# Nanobody design against a Burkholderia DUF3331 protein

The target is a DUF3331 domain-containing protein from Burkholderia stagnalis, possibly a single domain of it.

Target sequence: MLNFTESPIGDARRSTRKRADRVISPLRPQLFVTILEAGDDALLIRWVESGRCHYGEQRWRLRAAARPGRCAISGQPIAPGEPVFRPVLRPAPVNGDEMIRPASVPRAGVTRDPCGTG

The binder is a 118-residue nanobody with three variable loops, CDR1 to CDR3.

Starting binder sequence: QVQLQESGGGLVQAGGSLRLSCAASAAVYKLPLYGWYRQAPGKERAAAAAADRDGDEYAADSVKGRFTISRDNAKNTVYLQMNSLKPEDTAVYYCAALGSSSYYRYYWGQGTQVTVSS

Folding the sequences together gives this model.
Amino acid sequence: MLNFTESPIGDARRSTRKRADRVISPLRPQLFVTILEAGDDALLIRWVESGRCHYGEQRWRLRAAARPGRCAISGQPIAPGEPVFRPVLRPAPVNGDEMIRPASVPRAGVTRDPCGTG
Amino acid sequence: QVQLQESGGGLVQAGGSLRLSCAASAAVYKLPLYGWYRQAPGKERAAAAAADRDGDEYAADSVKGRFTISRDNAKNTVYLQMNSLKPEDTAVYYCAALGSSSYYRYYWGQGTQVTVSS
Repeated sequence: MLNFTESPIGDARRSTRKRADRVISPLRPQLFVTILEAGDDALLIRWVESGRCHYGEQRWRLRAAARPGRCAISGQPIAPGEPVFRPVLRPAPVNGDEMIRPASVPRAGVTRDPCGTG
Repeated sequence: QVQLQESGGGLVQAGGSLRLSCAASAAVYKLPLYGWYRQAPGKERAAAAAADRDGDEYAADSVKGRFTISRDNAKNTVYLQMNSLKPEDTAVYYCAALGSSSYYRYYWGQGTQVTVSS
């Protein structure tokens, strides 16, 4: 609407990256999430959450969920032990307990490995 | 073609131990996240334990301190060591691995029955 998308930040060597759409998270209306890059077992995330935290480029890795929750992109429920992406920075970031379901990551263009969503 | 194969289930008395094995093909063994799921009669399949390649582990509250995941890289095998078994641990146990970045596909074994008698 009034906001322009920022230029995608990414590594050209991954070549299949497309424009990054900002998502208004179903979890909270002040939360905006952008998947800048999606790799084999990592995401590069832009996280903008007014009144809490702002990360312009944040690395998320694939982990087993430590507890139940909801996906920051889709709002879908997450069971404990389910594979999720989580921030991995040290020390733990303010949003360190947030999760994204792999199934909620938008499919990239043509890639080298097929992967189905369950 | 068999990509994951569980073994080591069986009948055991309460208080006993079992070690489940999950032999993976070379390609599947390289995936970043492994989990053991279980399904008791009349219940939904739920995660019991999981581990990523960086050594971070998840265990359900009901099995913490009793179940441990380990790996043998020479054999492309993931293990679940189950100690202090309880009748409530009776279930079919499945090995699962999460696939490549493009599709984040789950790979599942066929399951192995664990029965814990009182």

The site on the target includes two strand segments, Arg61 to Ala65 and Gly81 to Phe85, the acidic loop from Gly39 to Asp41, and a stretch from Pro102 to Cys115. Residues are numbered sequentially along each chain, not by an antibody scheme.

All structures and binding effects described here come from computer prediction, with no laboratory measurement behind them. Each mutant is built on the best design so far, called the current lead, and compared with it. Replacements such as D54P always refer to the binder.

## CDR2 and its surroundings

Q: What does D54P + R105Y do to the starting design?

A: The pair is predicted to be severely damaging. The binder's Asp54 forms salt bridges with target Arg61 and Arg63, while its Arg105 lies against target Cys115. The mutant has no reliable binding pose. Proline removes a charge and restricts the backbone, a plausible cause, but the effects of the two replacements cannot be separated.

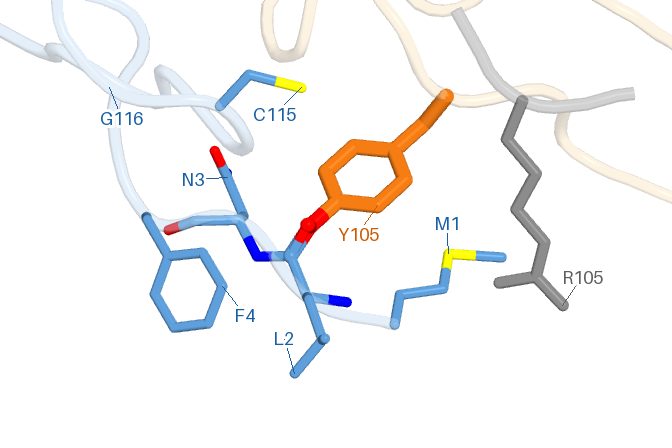
R105Y with target Cys115, Gly116 and Met1 to Phe4; in close-ups the old side chain is gray, the new one orange and target residues blue. Dashes in these pictures mark polar contacts in a single prediction; the text goes by what most predictions agree on, which may be fewer bonds.

Q: How does D56I + Y58L fare?

A: It is a far poorer predicted binder. Binder Asp56 pairs with target Arg63, and binder Tyr58 covers target Ala64, Ala66, Pro80 and Gly81. The mutant cannot be placed with confidence. Isoleucine cannot form a salt bridge and leucine lacks a broad, flat ring, so either loss could be responsible.

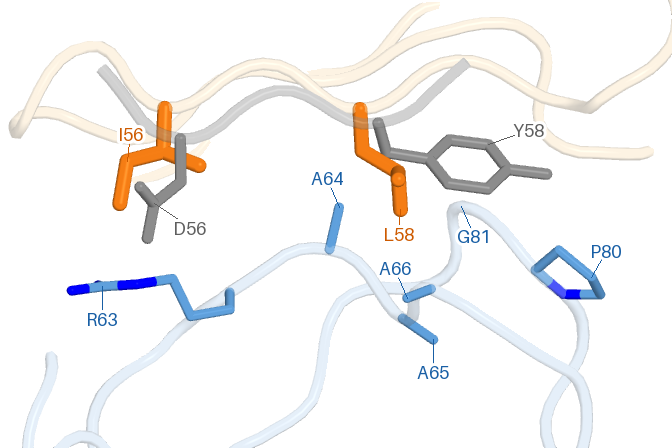
D56I + Y58L with target Arg63 to Ala66, Pro80 and Gly81.

Q: What about D54F?

A: The calculation disfavors it. Phenylalanine cannot keep the aspartate's salt bridges to target Arg61 and Arg63, and no dependable pose emerges. This single replacement suggests that the arginine pair prefers a negative partner to an aromatic one. The starting design stays the current lead.

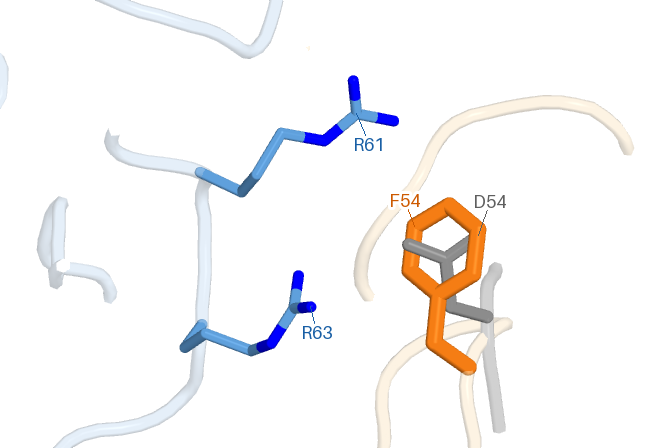
D54F with target Arg61 and Arg63.

## The CDR3 loop

Q: What follows from S102K?

A: It is predicted to be tolerated, with no real gain. The binder's Ser102 has no lasting contact with the target. With lysine the pose shifts, residue 102 makes a backbone-to-backbone hydrogen bond with target Gly109, and the backbone of binder Ser101 bonds to target Asp40. Neither bond uses the new charge, and lysine is not kept.

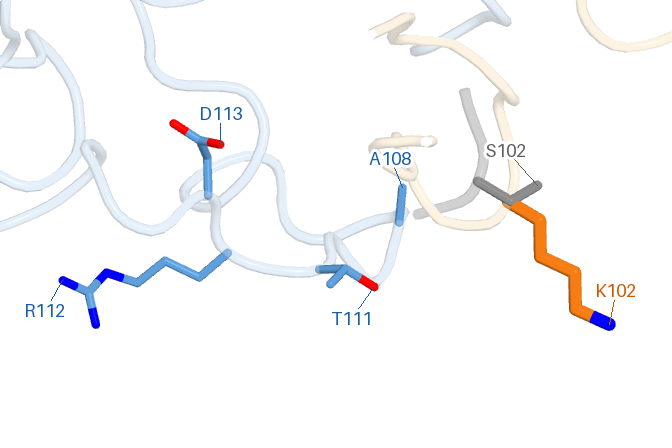
S102K with target Ala108, Thr111, Arg112 and Asp113.

Q: What is the effect of S101G + S102D?

A: This mutant is a poorer predicted binder, and its pose is uncertain. Binder Ser101 only grazes target Asp40 and Ser102 has no regular partner, so lost contacts explain little. Glycine may loosen the loop, or aspartate may add an unwelcome charge; this mutant cannot distinguish the two.

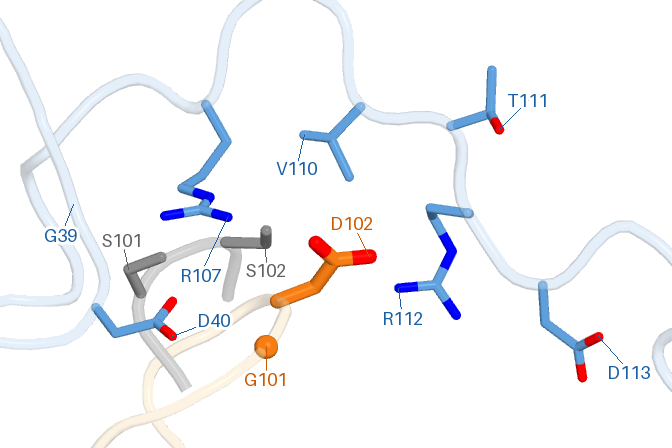
S101G + S102D with target Gly39, Asp40, Arg107 and Val110 to Asp113.

Q: How does Y103F compare?

A: The calculation treats it as neutral. Binder Tyr103 rests against target Arg107 and Asp113, whereas phenylalanine, lacking the hydroxyl, settles on hydrophobic Val110. Elsewhere, binder Tyr37 loses its hydrogen bond to the target's Gly81 backbone, and binder Asp56 stops packing against target Arg63. The ring apparently has more than one acceptable resting place. Tyrosine stays.

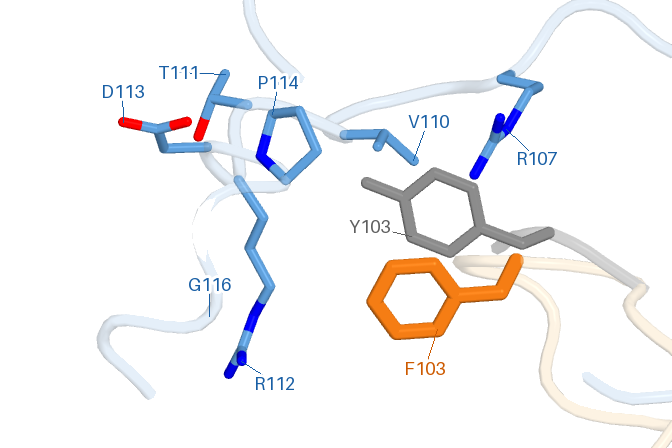
Y103F with target Arg107 and Val110 to Pro114.

Q: What happens with S102F + Y104G?

A: The combination is predicted to be damaging. Binder Tyr104 hydrogen-bonds to the backbone of target Gly39 and nestles against target Phe85, Pro102 and Val105. Glycine removes that whole side chain, and the mutant finds no convincing pose. Since binder Ser102 has no contacts to lose, the missing tyrosine is the likelier cause, though it is not tested alone.

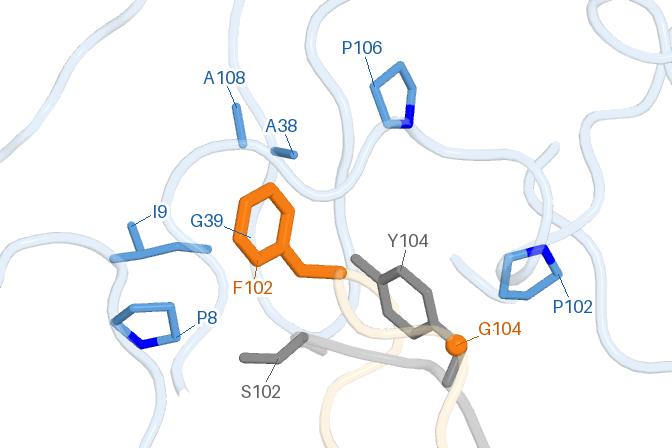
S102F + Y104G with target Ala38, Gly39, Pro102, Pro106 and Ala108.

Q: And S102D by itself?

A: It is predicted to be tolerated. Like serine, aspartate finds no stable partner on the target, although the pose moves and binder Tyr37 loses its bond to target Gly81. The earlier setback with S101G + S102D therefore points to the glycine, alone or in combination. This mutant is not adopted.

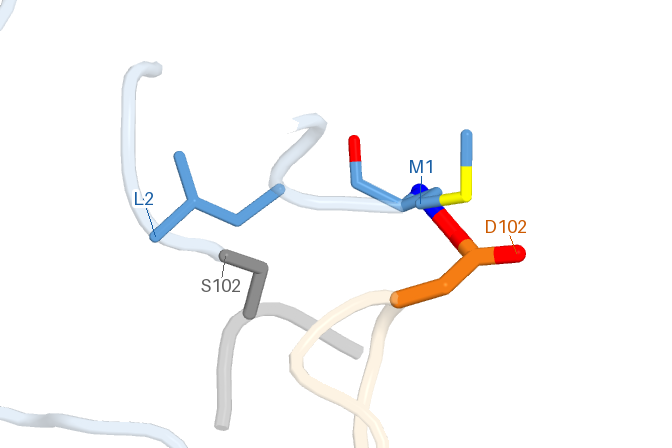
S102D with target Met1 and Leu2, the old binder superimposed on the new pose.

Q: What does L98R do?

A: It is strongly disfavored by the calculation. Binder Leu98 sits on target Leu62 and Pro83, a nonpolar patch in the middle of the site. With arginine, no trustworthy pose is found. Burying a charge there probably costs too much, because the patch cannot replace the water that the side chain gives up.

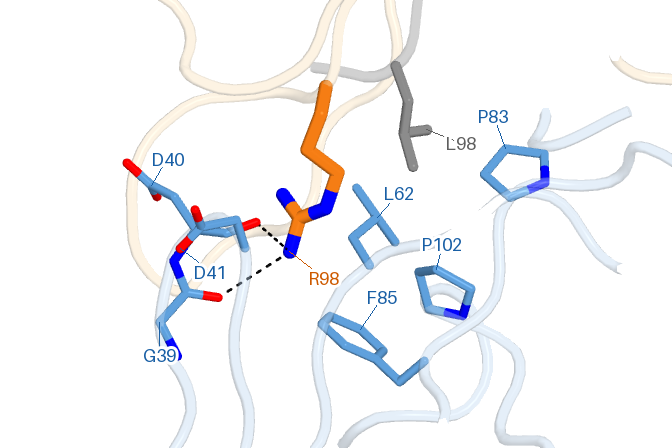
L98R with target Gly39 to Asp41, Leu62, Pro83, Phe85 and Pro102.

## CDR1 and the tip of CDR3

Q: What comes of L33F?

A: It is a far better predicted binder and becomes the current lead. Binder Leu33 touches target Leu62, Arg63 and Pro83; phenylalanine keeps all of these and reaches Ala64 as well. In CDR2, Arg53 now packs against target Asp41, and Asp54 against target Arg63. The larger ring seems to fill the space over the target's strands more completely while keeping the center nonpolar.

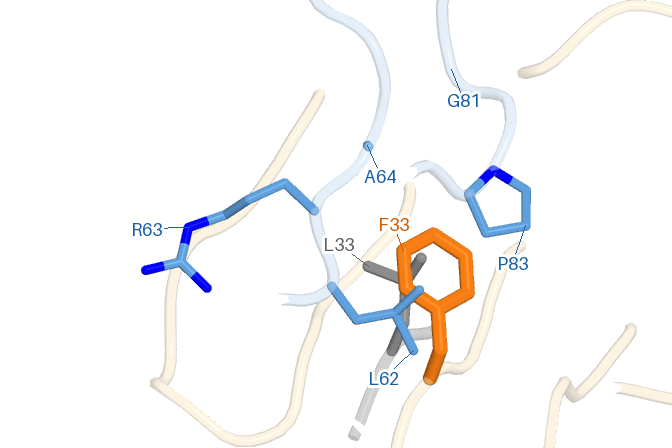
L33F with target Leu62, Arg63, Ala64, Gly81 and Pro83.

Q: How does S102P fare on this background?

A: It is predicted to be advantageous and joins L33F in the current lead. Where serine had no partner, the binder's new proline leans on target Arg107. Binder Ser101 gains a hydrogen bond to the target's Ala38 backbone, and binder Tyr104 now touches target Asp40. A nonpolar ring against the arginine, perhaps helped by a better-seated loop, may explain the gain.

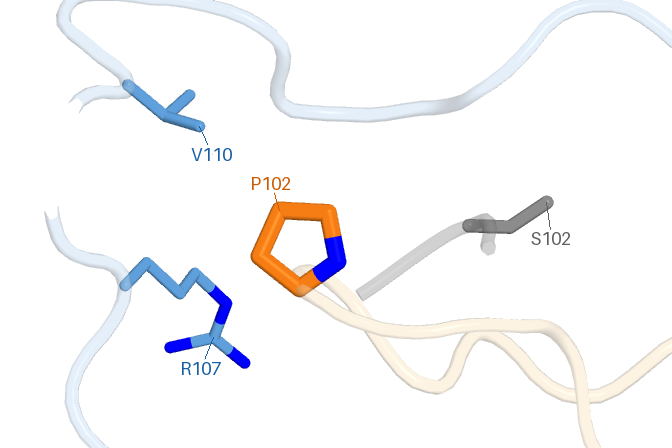
S102P with target Arg107 and Val110, the old binder superimposed on the new pose.

Q: What is the result of S101Y?

A: Predicted binding is essentially unchanged. Binder Ser101 bonds to the backbone of target Ala38, touches Gly39, and uses its own backbone to bond to Asp40. Tyrosine exchanges the Ala38 bond for packing and keeps the rest. The position evidently has room for bulk without rewarding it, so serine stays.

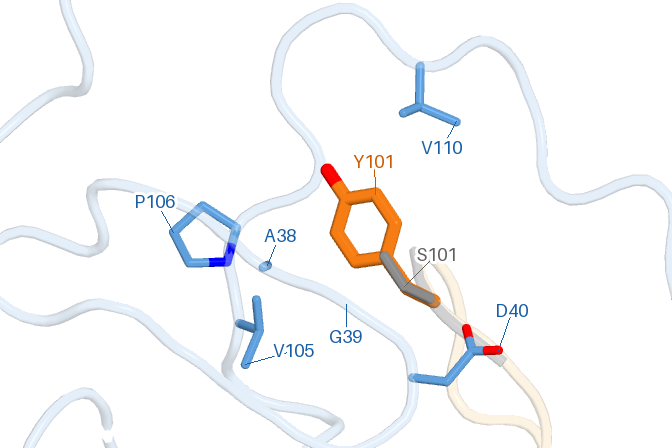
S101Y with target Ala38 to Asp40, Val105, Pro106 and Val110.

Q: What about P32L?

A: It is predicted to be tolerated and is not carried forward. Binder Pro32 touches target Asp41, while leucine meets Asp40 and Leu62 instead. Binder Ser101 trades its bond to target Ala38 for one to Asp40. Binder Asp54 gives up packing on target Arg63 and nears the like-charged Asp41, and binder Pro102 leaves target Arg107. Gains and losses appear to cancel.

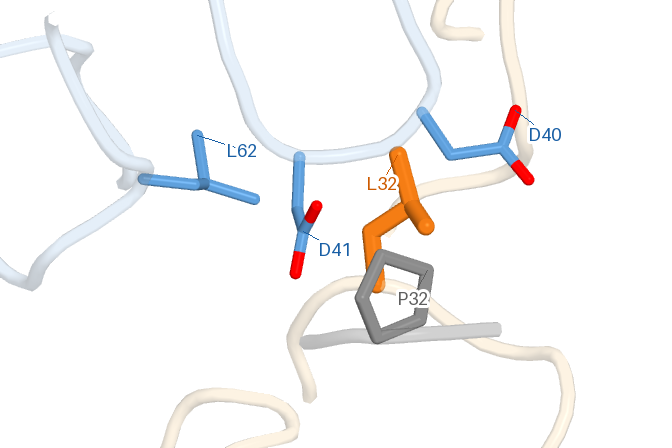
P32L with target Asp40, Asp41 and Leu62.

Q: How does S101P compare?

A: The calculation finds little difference. Proline has neither a hydroxyl nor a backbone NH, and it packs against target Gly39 and Asp40 without serine's hydrogen bonds. Binder Arg53 gains a salt bridge to target Asp40, while binder Tyr104 loses touch with that residue. The serine's bonds thus look replaceable, but the current lead stands.

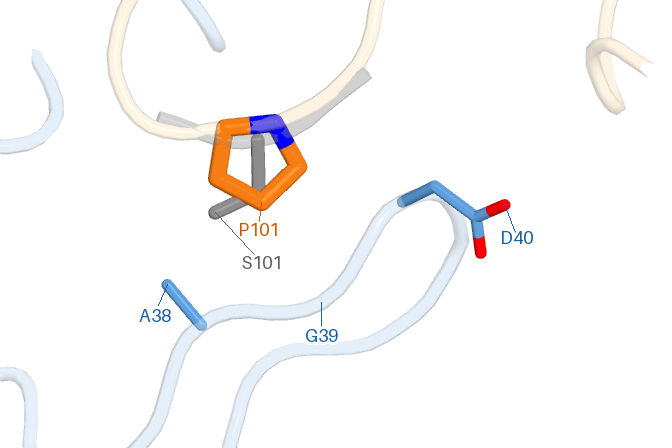
S101P with target Ala38, Gly39 and Asp40.

## Around the rim of the interface

Q: What does Y29S + Y106R do?

A: The pair is favored by the calculation, and both replacements enter the current lead. Binder position 29 has no persistent target contact before or after, and Arg106 packs on target Pro83 as tyrosine did. Elsewhere, binder Ser100 packs on target Asp40 and Ser101 gains a hydrogen bond to it. Binder Pro32 leaves target Asp41, Ser101 releases target Ala38, and Asp54 approaches the like charge of Asp41. These mixed changes do not clearly explain the gain, and neither replacement can be credited alone.

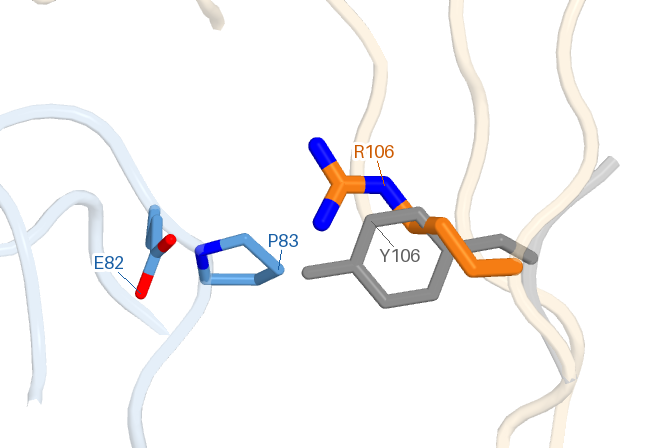
Y106R with target Glu82 and Pro83.

Q: What is the effect of Y58W + R105S?

A: Together they are predicted to be tolerated, and neither is kept. Tryptophan covers target Ala64, Pro80 and Gly81 just as binder Tyr58 does, suggesting that either flat ring suits this surface. Binder Arg105, which in the current lead forms a salt bridge with target Asp113, gives way to a serine with no regular contact.

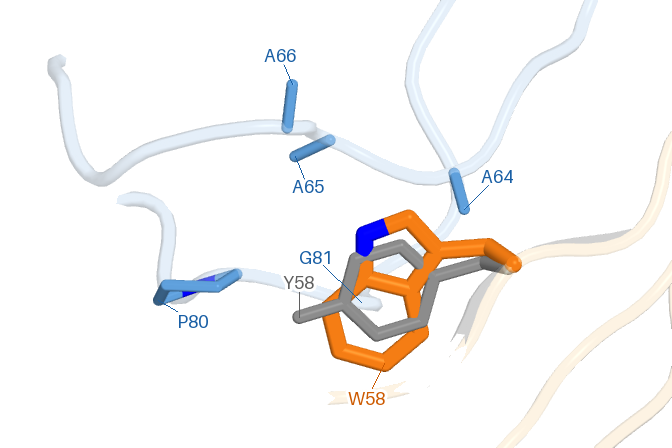
Y58W with target Ala64 to Ala66, Pro80 and Gly81.

Q: And R105Q?

A: It is predicted to be neutral. Glutamine also gives up the salt bridge to target Asp113 and finds no other lasting partner. This isolated replacement suggests that the bridge adds little, as is common for ion pairs exposed to water. Arginine stays.

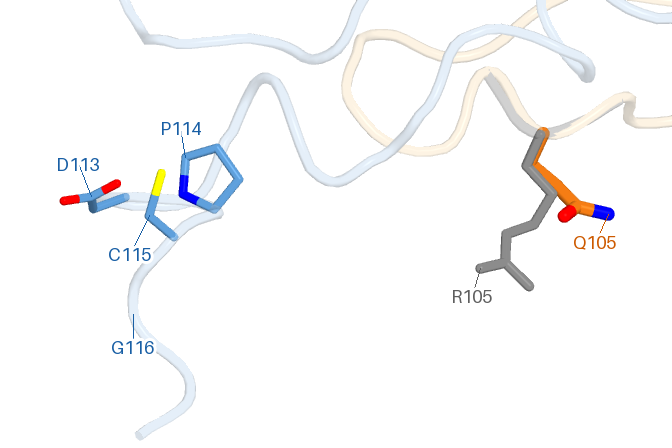
R105Q with target Asp113 to Gly116.

Q: What follows from P102W?

A: It is predicted to be tolerated, with no advantage over proline. Tryptophan keeps the contact with target Arg107 and extends to Ala108 and Pro114. Binder Pro32 moves from target Asp40 to Leu62, Arg53 forms a salt bridge with target Asp40, and Tyr104 packs on target Gly39. Binder Ser100 leaves target Asp40, and Asp54 withdraws from target Asp41. Since both rings serve, packing against Arg107 may matter more than proline's rigidity. The current lead is retained.

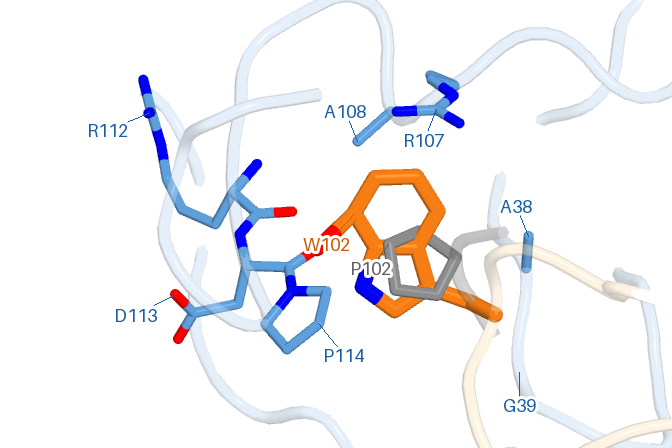
P102W with target Ala38, Gly39, Arg107, Ala108 and Arg112 to Pro114.

## The interface as a whole

The best design overall is Y29S + L33F + S102P + Y106R. It is a far better predicted binder than the starting design, and its interface is modelled with confidence.

Final binder sequence: QVQLQESGGGLVQAGGSLRLSCAASAAVSKLPFYGWYRQAPGKERAAAAAADRDGDEYAADSVKGRFTISRDNAKNTVYLQMNSLKPEDTAVYYCAALGSSPYYRRYWGQGTQVTVSS

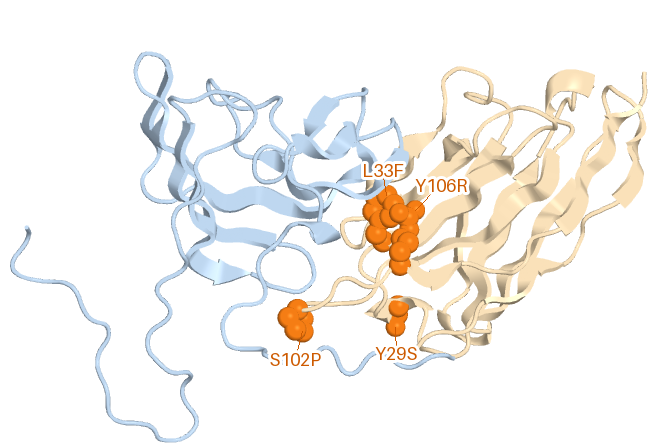
The whole final complex, with the target pale blue, the binder pale orange and the side chains that differ from the start as orange spheres.

What does this target want from a binder? Above all, the predictions favor nonpolar cover over target Leu62 and Pro83, supplied by phenylalanine at binder position 33 and leucine at 98. Beside that center, they favor acidic side chains facing target Arg61 and Arg63, supplied by binder Asp52, Asp54 and Asp56, though only position 54 is tested alone.

Aromatic rings flank these contacts. Tyrosine or tryptophan at binder position 58 covers target Ala64, Pro80 and Gly81, and binder Tyr104 spans target Gly39, Phe85, Pro102 and Val105; the evidence for both comes from paired replacements. At binder position 102, the predictions favor proline or tryptophan against target Arg107. Ser29 and Arg106 are favored as a pair, while positions 32, 101, 103 and 105 accept some variety.

The predictions argue against arginine at binder position 98 and against losing the acid at 54. Less certainly, they also disfavor glycine at 101 or 104 and aliphatic side chains at 56 and 58 together.